A site that mixes flexible charged side chains with exposed nonpolar surface asks a binder to pair charges and exclude water at the same time. The site considered here, on L-ectoine synthase from Gammaproteobacteria, was of this kind, combining short stretches of strand with a loop of aromatic, acidic and basic residues. The binder was a nanobody, numbered sequentially along its chain rather than by an antibody scheme. All structures and binding effects described here were inferred by computation, not observed.

Target sequence: MTLLLLSAAISAAPINLEQMVAPSDLDNIKVVPLTSNQDASQFLIYVKKSVPLHIHKEHSEMVYIVDGEGQMQLGDKTFTIKKGDFVKIDENTPHGVKVTSSQPLKVLSTQTPEYFGKDKHRVDNHE

Starting nanobody: EVQLVESGGGLVQAGGSLRLSCAASGSIDSDDNIGWYRQAPGKQRVVVASIIGGVIPKYSNSVKGRFTISRDNAKNTVYLQMNSLKPEDTAVYYCWLDTLDPDSYWGQGTQVTVSS

Predicted structure:
């Protein structure tokens, strides 16, 4: 007897990002993949403490702040980001964030083109 | 610091299969991005497959349906099961890891040769 397992594809029902919750054991960064194709990859990212300064050499990134607050460095500028903010991060632009809210920063990140997981490059020196 | 050691390469006839392994030493996070690139003679390294955020496998179009990436967190090892191999799959295969502190690591590479 052969058991056929039918997977039910979840079609285009909406996902409410505001109602998604961070893992209870979040240490600093959790990346939740949402969608990905050759044109773009989208992730929901939780940050509890910080994201170190880095660049993307082959991707631009667009970030929407779903929840939380932080101090963001983008190129030479530093500014507050908070719920409702949208930030575009061009290729080779240093960026990082320090979280200032008690809850984690929750961010919708869009990378273009498709992101295979290998385009984060640290820009600070350490000794 | 992380060191990556690939194994499982070799010579195989077209249509055959190989399984590559990449053992990681050192402290890695299960959410780090890990995967495989390959470099054919005279060409640049190109992506083959990856696991993003510890959970989502991604494949280049040239290998979709033939290759499967998997990870055993208890052994700190990632695998690439390569089926239905073609001569154009001949390359040095490199394991790679990008950590949360955006450091990047590469293995030494393992040769895969597919004879026609």
């Amino acid at each position: 007897m052969t058991l056929l397992l039918l997977s039910a594809a979840i079609s285009a029902a909406p996902i409410n990002l505001e109602q998604m919750v961070a893992p209870s054991d979040l240490d600093n960064i959790k990346v939740v993949p949402l969608t990905s194709n050759q044109d773009a990859s989208q992730f929901l990212i939780y940050v509890k403490k910080s994201v170190p300064l880095h660049i993307h050499k082959e991707h631009s990134e667009m970030v929407y702040i779903v929840d939380g607050e932080g101090q963001m460095q983008l190129g030479d500028k530093t500014f507050t980001i908070k719920k409702g903010d949208f930030v575009k991060i061009d290729e080779n632009t240093p960026h990082g964030v320090k979280v200032t809210s008690s809850q984690p920063l929750k961010v919708l990140s869009t990378q273009t083109p498709e992101y295979f997981g290998k385009d984060k490059h640290r820009v600070d020196n350490h000794e | 610091e992380v060191q990556l050691v690939e194994s499982g390469g070799g010579l195989v006839q077209a249509g055959g299969s190989l399984r590559l392994s990449c053992a990681a030493s050192g402290s890695i996070d299960s959410d780090d991005n890990i995967g495989w690139y390959r470099q054919a003679p005279g060409k640049q390294r190109v992506v083959v497959a990856s696991i993003i955020g510890g959970v989502i496998p991604k494949y280049s179009n040239s290998v979709k349906g033939r290759f499967t990436i998997s990870r055993d967190n208890a052994k700190n090892t990632v695998y690439l099961q390569m089926n239905s191999l073609k001569p154009e799959d001949t390359a040095v295969y490199y394991c790679w890891l990008d950590t949360l502190d955006p450091d990047s690591y590469w293995g030494q590479g393992t040769q895969v040769t597919v004879s026609s």

In the starting model, the nanobody's CDR2 lay against target P33, F43 and F116, while CDR3 and nearby framework residues met target K118, K120 and R122. CDR1 reached target K30 and G117. Each design carried one swap in the nanobody and was compared with the parent sequence, meaning the best design up to that point.

The design carrying D98P, in CDR3, was predicted to bind less well than the parent sequence. The aspartate had rested against target K118 and formed a salt bridge with it, whereas the proline variant could not be placed reliably on the target. Proline has no charge and restricts the backbone, so either the lost ion pair or a distorted loop could have been responsible.

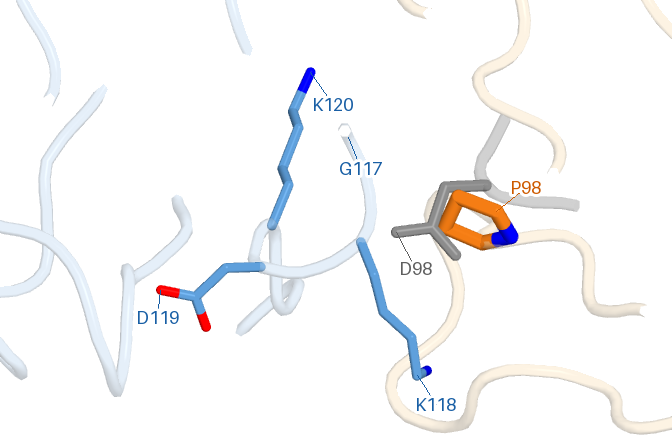
The D98P swap beside target G117, K118, D119 and K120, with the old side chain in gray, the new one in orange and target residues in blue. Dashes in these pictures mark polar contacts in a single prediction; a bond that most other predictions lack is treated as absent in the text.

In the W96E variant, also altered in CDR3, predicted recognition of the target was poorer than in the parent sequence. Tryptophan had covered target G117 and K118; with glutamate, no dependable binding geometry emerged. An acid might seem a natural partner for lysine, but this position probably needed a broad ring against the glycine backbone and the lysine's hydrocarbon stem.

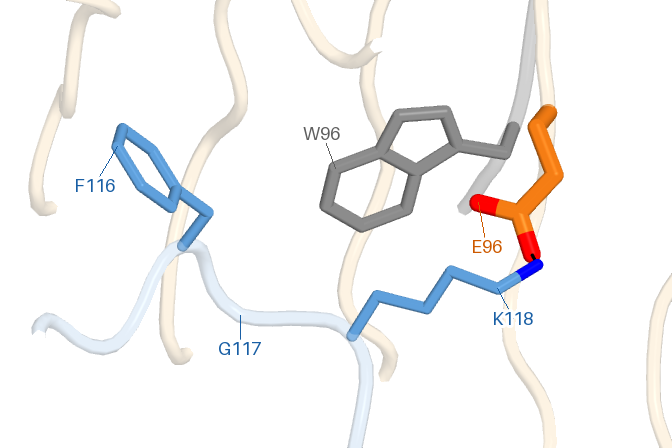
The W96E swap with target F116, G117 and K118.

Modelled binding by the Y59I variant resembled that of the parent sequence, which was retained. This CDR2 residue only grazed target F116, whether as tyrosine or as isoleucine. Neither the ring nor its hydroxyl therefore appeared to contribute much.

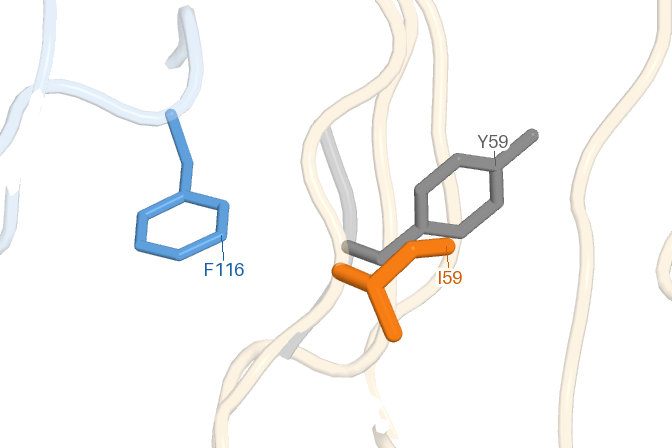
The Y59I swap near target F116.

There was reason to expect that Y59G would weaken binding. The marginal contact with target F116 gave way to a complex whose arrangement was uncertain. Since isoleucine had been tolerated, a substantial side chain here may have served mainly to support the nanobody's own structure, which flexible glycine would do poorly.

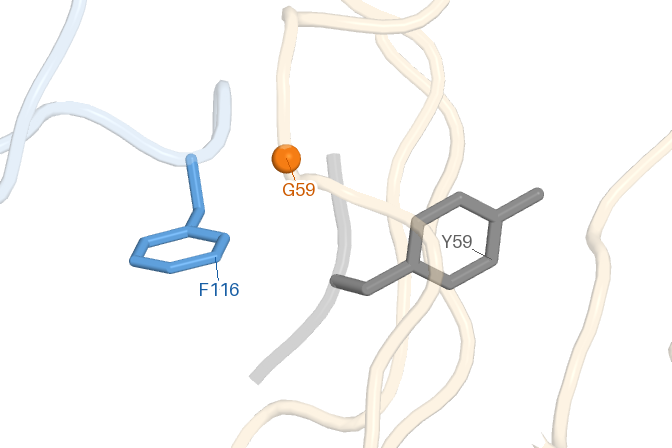
The Y59G swap near target F116, with the variant laid onto the earlier design's pose.

For P102V, in CDR3, the predicted consequence was a large improvement in binding. Proline had lain against target K120 and R122; valine kept those contacts and also reached target P52 and H54. Its branched nonpolar side chain, perhaps helped by release of the proline's backbone constraint, apparently fitted this patch more fully. The design became the parent sequence.

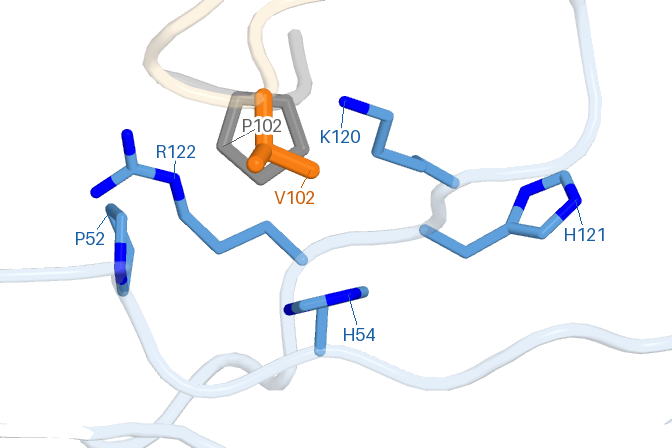
The P102V swap among target P52, H54, K120, H121 and R122.

With N33S, in CDR1, computed recognition of the target fell below that of the parent sequence. Asparagine had sat against target G117 and hydrogen-bonded to its backbone. Serine scarcely reached that residue, and the nanobody's I52 lost its own contact with it. Serine can form hydrogen bonds, but it was probably too short to make this one.

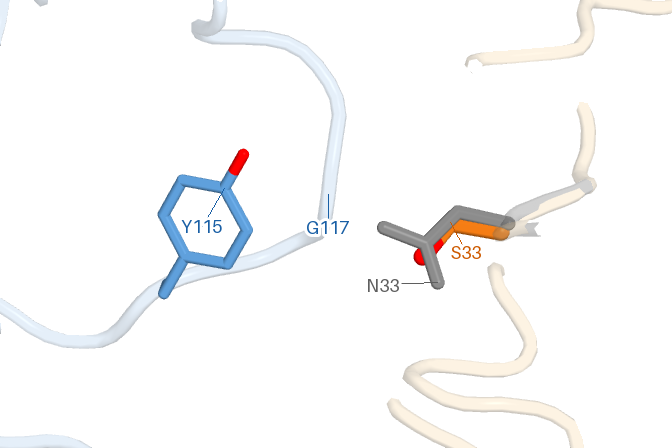
The N33S swap with target Y115 and G117.

Predicted binding by the I52D variant trailed that of the parent sequence by a wide margin. This CDR2 isoleucine had nestled against target F43, F116 and G117, and the aspartate design had no trustworthy placement. A carboxylate between phenylalanines would give up water without gaining a counter-charge, a likely cause of the loss.

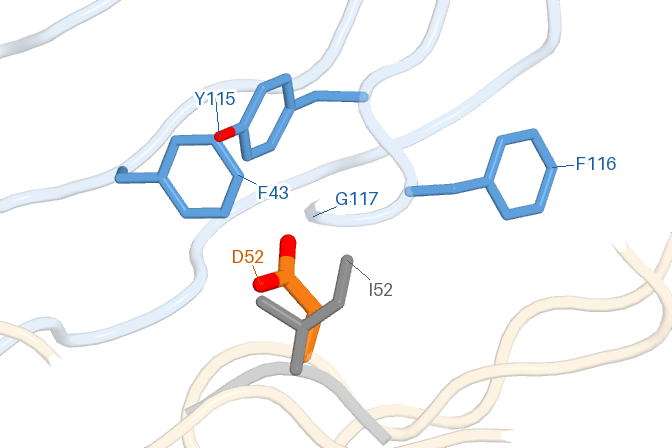
The I52D swap with target F43, Y115, F116 and G117.

The S50M swap, also in CDR2, was expected to make binding much weaker. Serine had hydrogen-bonded to the backbone of target F116, while methionine left the position of the nanobody unresolved. The longer side chain lacked the hydroxyl and may also have crowded a close approach to the target loop.

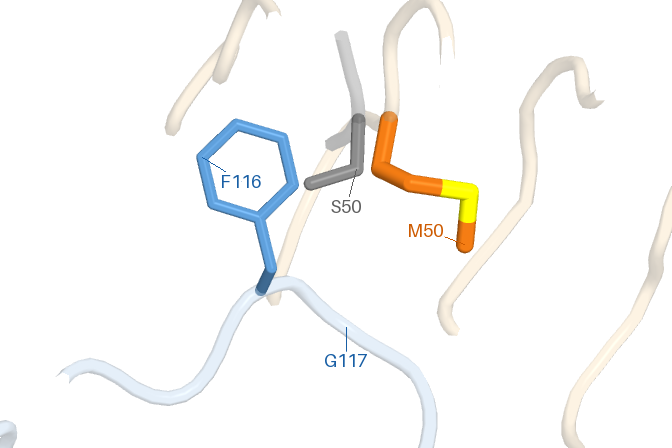
The S50M swap beside target F116 and G117.

Returning to CDR1, N33G was predicted to worsen binding. Glycine made no persistent contact with the target, and the nanobody's I52 again parted from target G117. A new hydrogen bond between nanobody D101 and target N28 did not compensate. Together with the serine result, this suggested that asparagine's reach mattered both for its own bond and for the neighbouring packing.

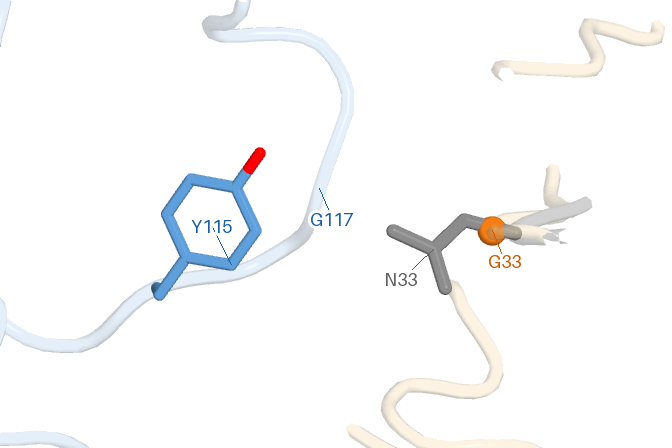
The N33G swap with target Y115 and G117.

In the I56L variant, modelled recognition was greatly improved over the parent sequence. Both isomers at this CDR2 position leaned on target P33, but with leucine present, the nanobody's I52 gained contact with target Y115. Moving the branch point away from the backbone may have let CDR2 settle more closely, although so modest a change in contacts did not fully explain the gain. This swap was carried forward alongside P102V.

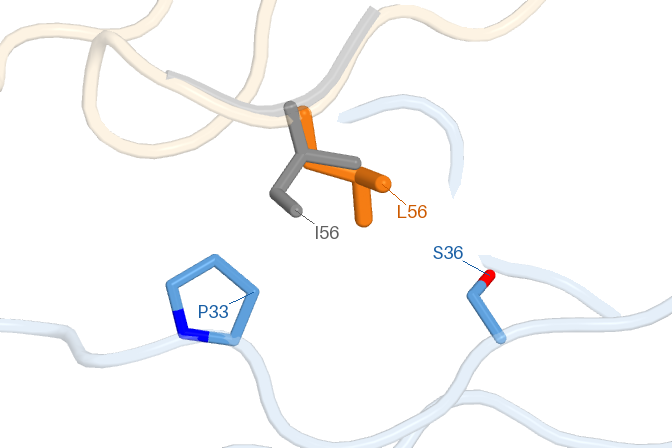
The I56L swap near target P33 and S36.

Computed binding by the W96Y variant fell short of that of the parent sequence. Tyrosine in this CDR3 position stayed against target K118 and added a hydrogen bond to the backbone of target F116, but gave up tryptophan's contact with G117. As with glutamate, the likely deficit was the broad indole surface, for which a new polar bond was insufficient compensation.

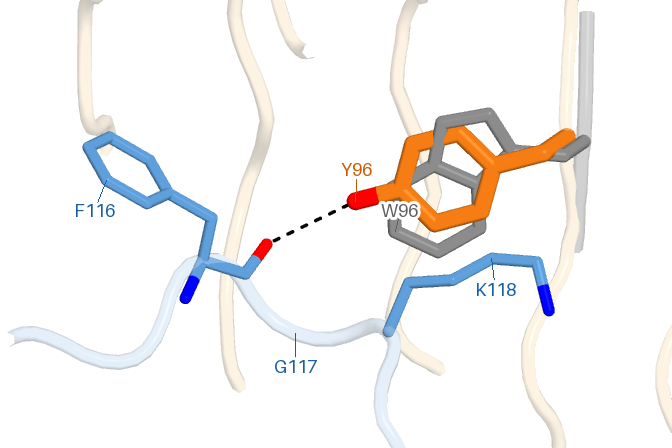
The W96Y swap with target F116, G117 and K118.

There was reason to expect much weaker binding from D31Y, in CDR1. In the parent sequence, the aspartate touched target K30 and formed a salt bridge with it; tyrosine found no lasting partner. The ring thus appeared to offer nothing in exchange for the lost charge pairing.

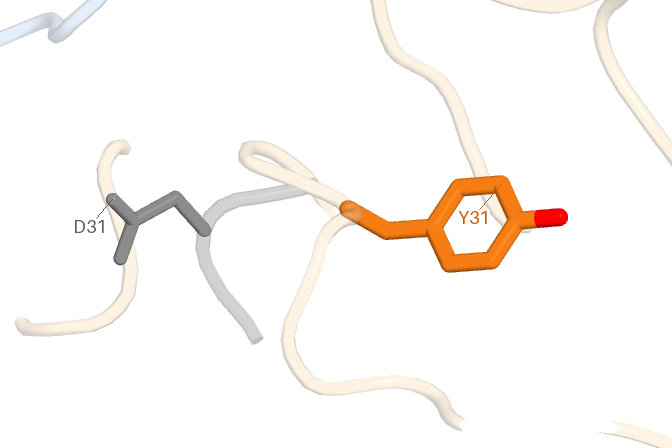
The D31Y swap, with the old binder laid onto the new pose and no target residue close enough to be drawn.

For L56Y, the prediction was a large deterioration in binding. Tyrosine still met target P33, as leucine had, so the contacts did not account for the result. Given that the two aliphatic isomers had also differed sharply, this CDR2 position seemed sensitive to exact shape, and a rigid, longer ring may have fitted badly.

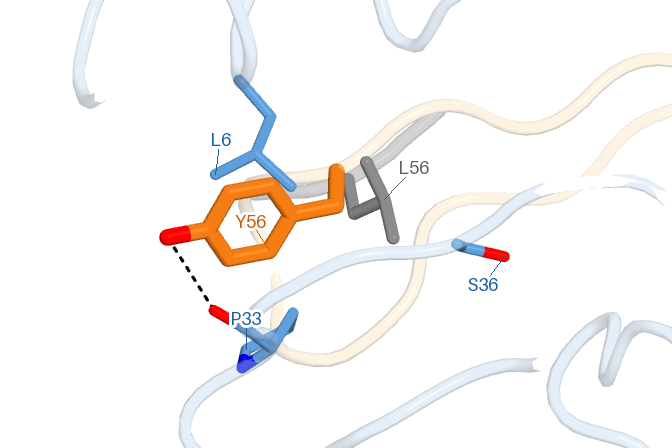
The L56Y swap near target L6, P33 and S36.

In the D31A variant, predicted recognition was poorer than in the parent sequence. Alanine lost the salt bridge and packing with target K30 and formed no stable replacement. That small and large neutral residues both fared worse pointed to the charge as the useful feature, although the contacts did not reveal why tyrosine had cost more.

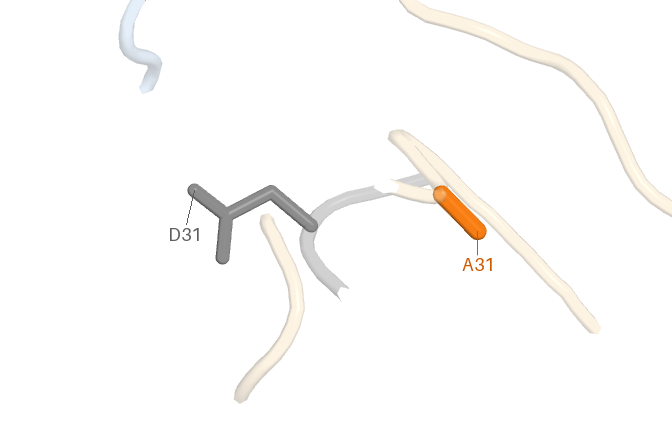
The D31A swap, with the old binder laid onto the new pose and no target residue near enough to appear.

Modelled binding by the G53A variant surpassed that of the parent sequence. Glycine at this CDR2 position had only brushed target V31, whereas alanine rested on both V31 and P33. The nanobody's D31 lost its packing against target K30 but kept the salt bridge. The added methyl group probably filled a small nonpolar gap, and the swap was kept.

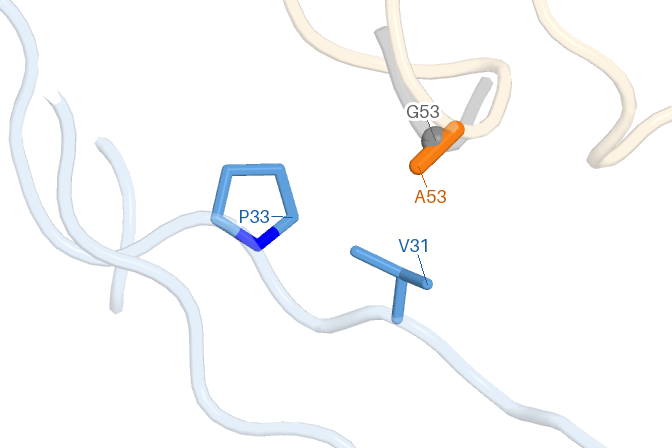
The G53A swap against target V31 and P33.

The best design overall therefore combined G53A+I56L+P102V. It was predicted to bind far better than the starting nanobody, and its interface was modelled with confidence.

Final nanobody: EVQLVESGGGLVQAGGSLRLSCAASGSIDSDDNIGWYRQAPGKQRVVVASIIAGVLPKYSNSVKGRFTISRDNAKNTVYLQMNSLKPEDTAVYYCWLDTLDVDSYWGQGTQVTVSS

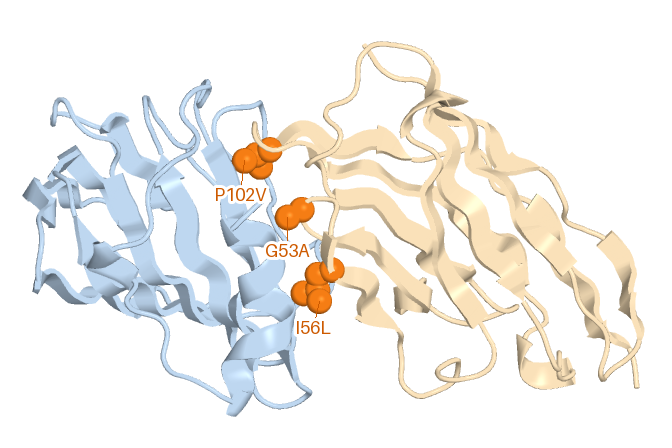
The whole final complex, with the target in pale blue, the binder in pale orange and the side chains that differ from the start as orange spheres.

Taken together, the predictions favored a nanobody that held the target loop from F116 to K118 with closely matched side chains: a small hydroxyl at S50 and an amide at N33 for its backbone, a hydrophobe at I52 for the phenylalanines, and the full indole of W96 over target G117 and K118. They also favored acids at nanobody D31 and D98, facing target K30 and K118. Salt bridges from nanobody K58 to target E114 and from D103 to target R122 were present in both the starting and final models but were not tested.

The predicted gains came from compact aliphatic side chains: A53 and L56 against the target strand bearing V31 and P33, and V102 against target P52 and H54. The predictions argued against an acid at nanobody position 52 or 96, a smaller ring at 96, methionine at 50, tyrosine at 56, a shorter side chain at 33, glycine at 59, proline at 98 and loss of the charge at 31.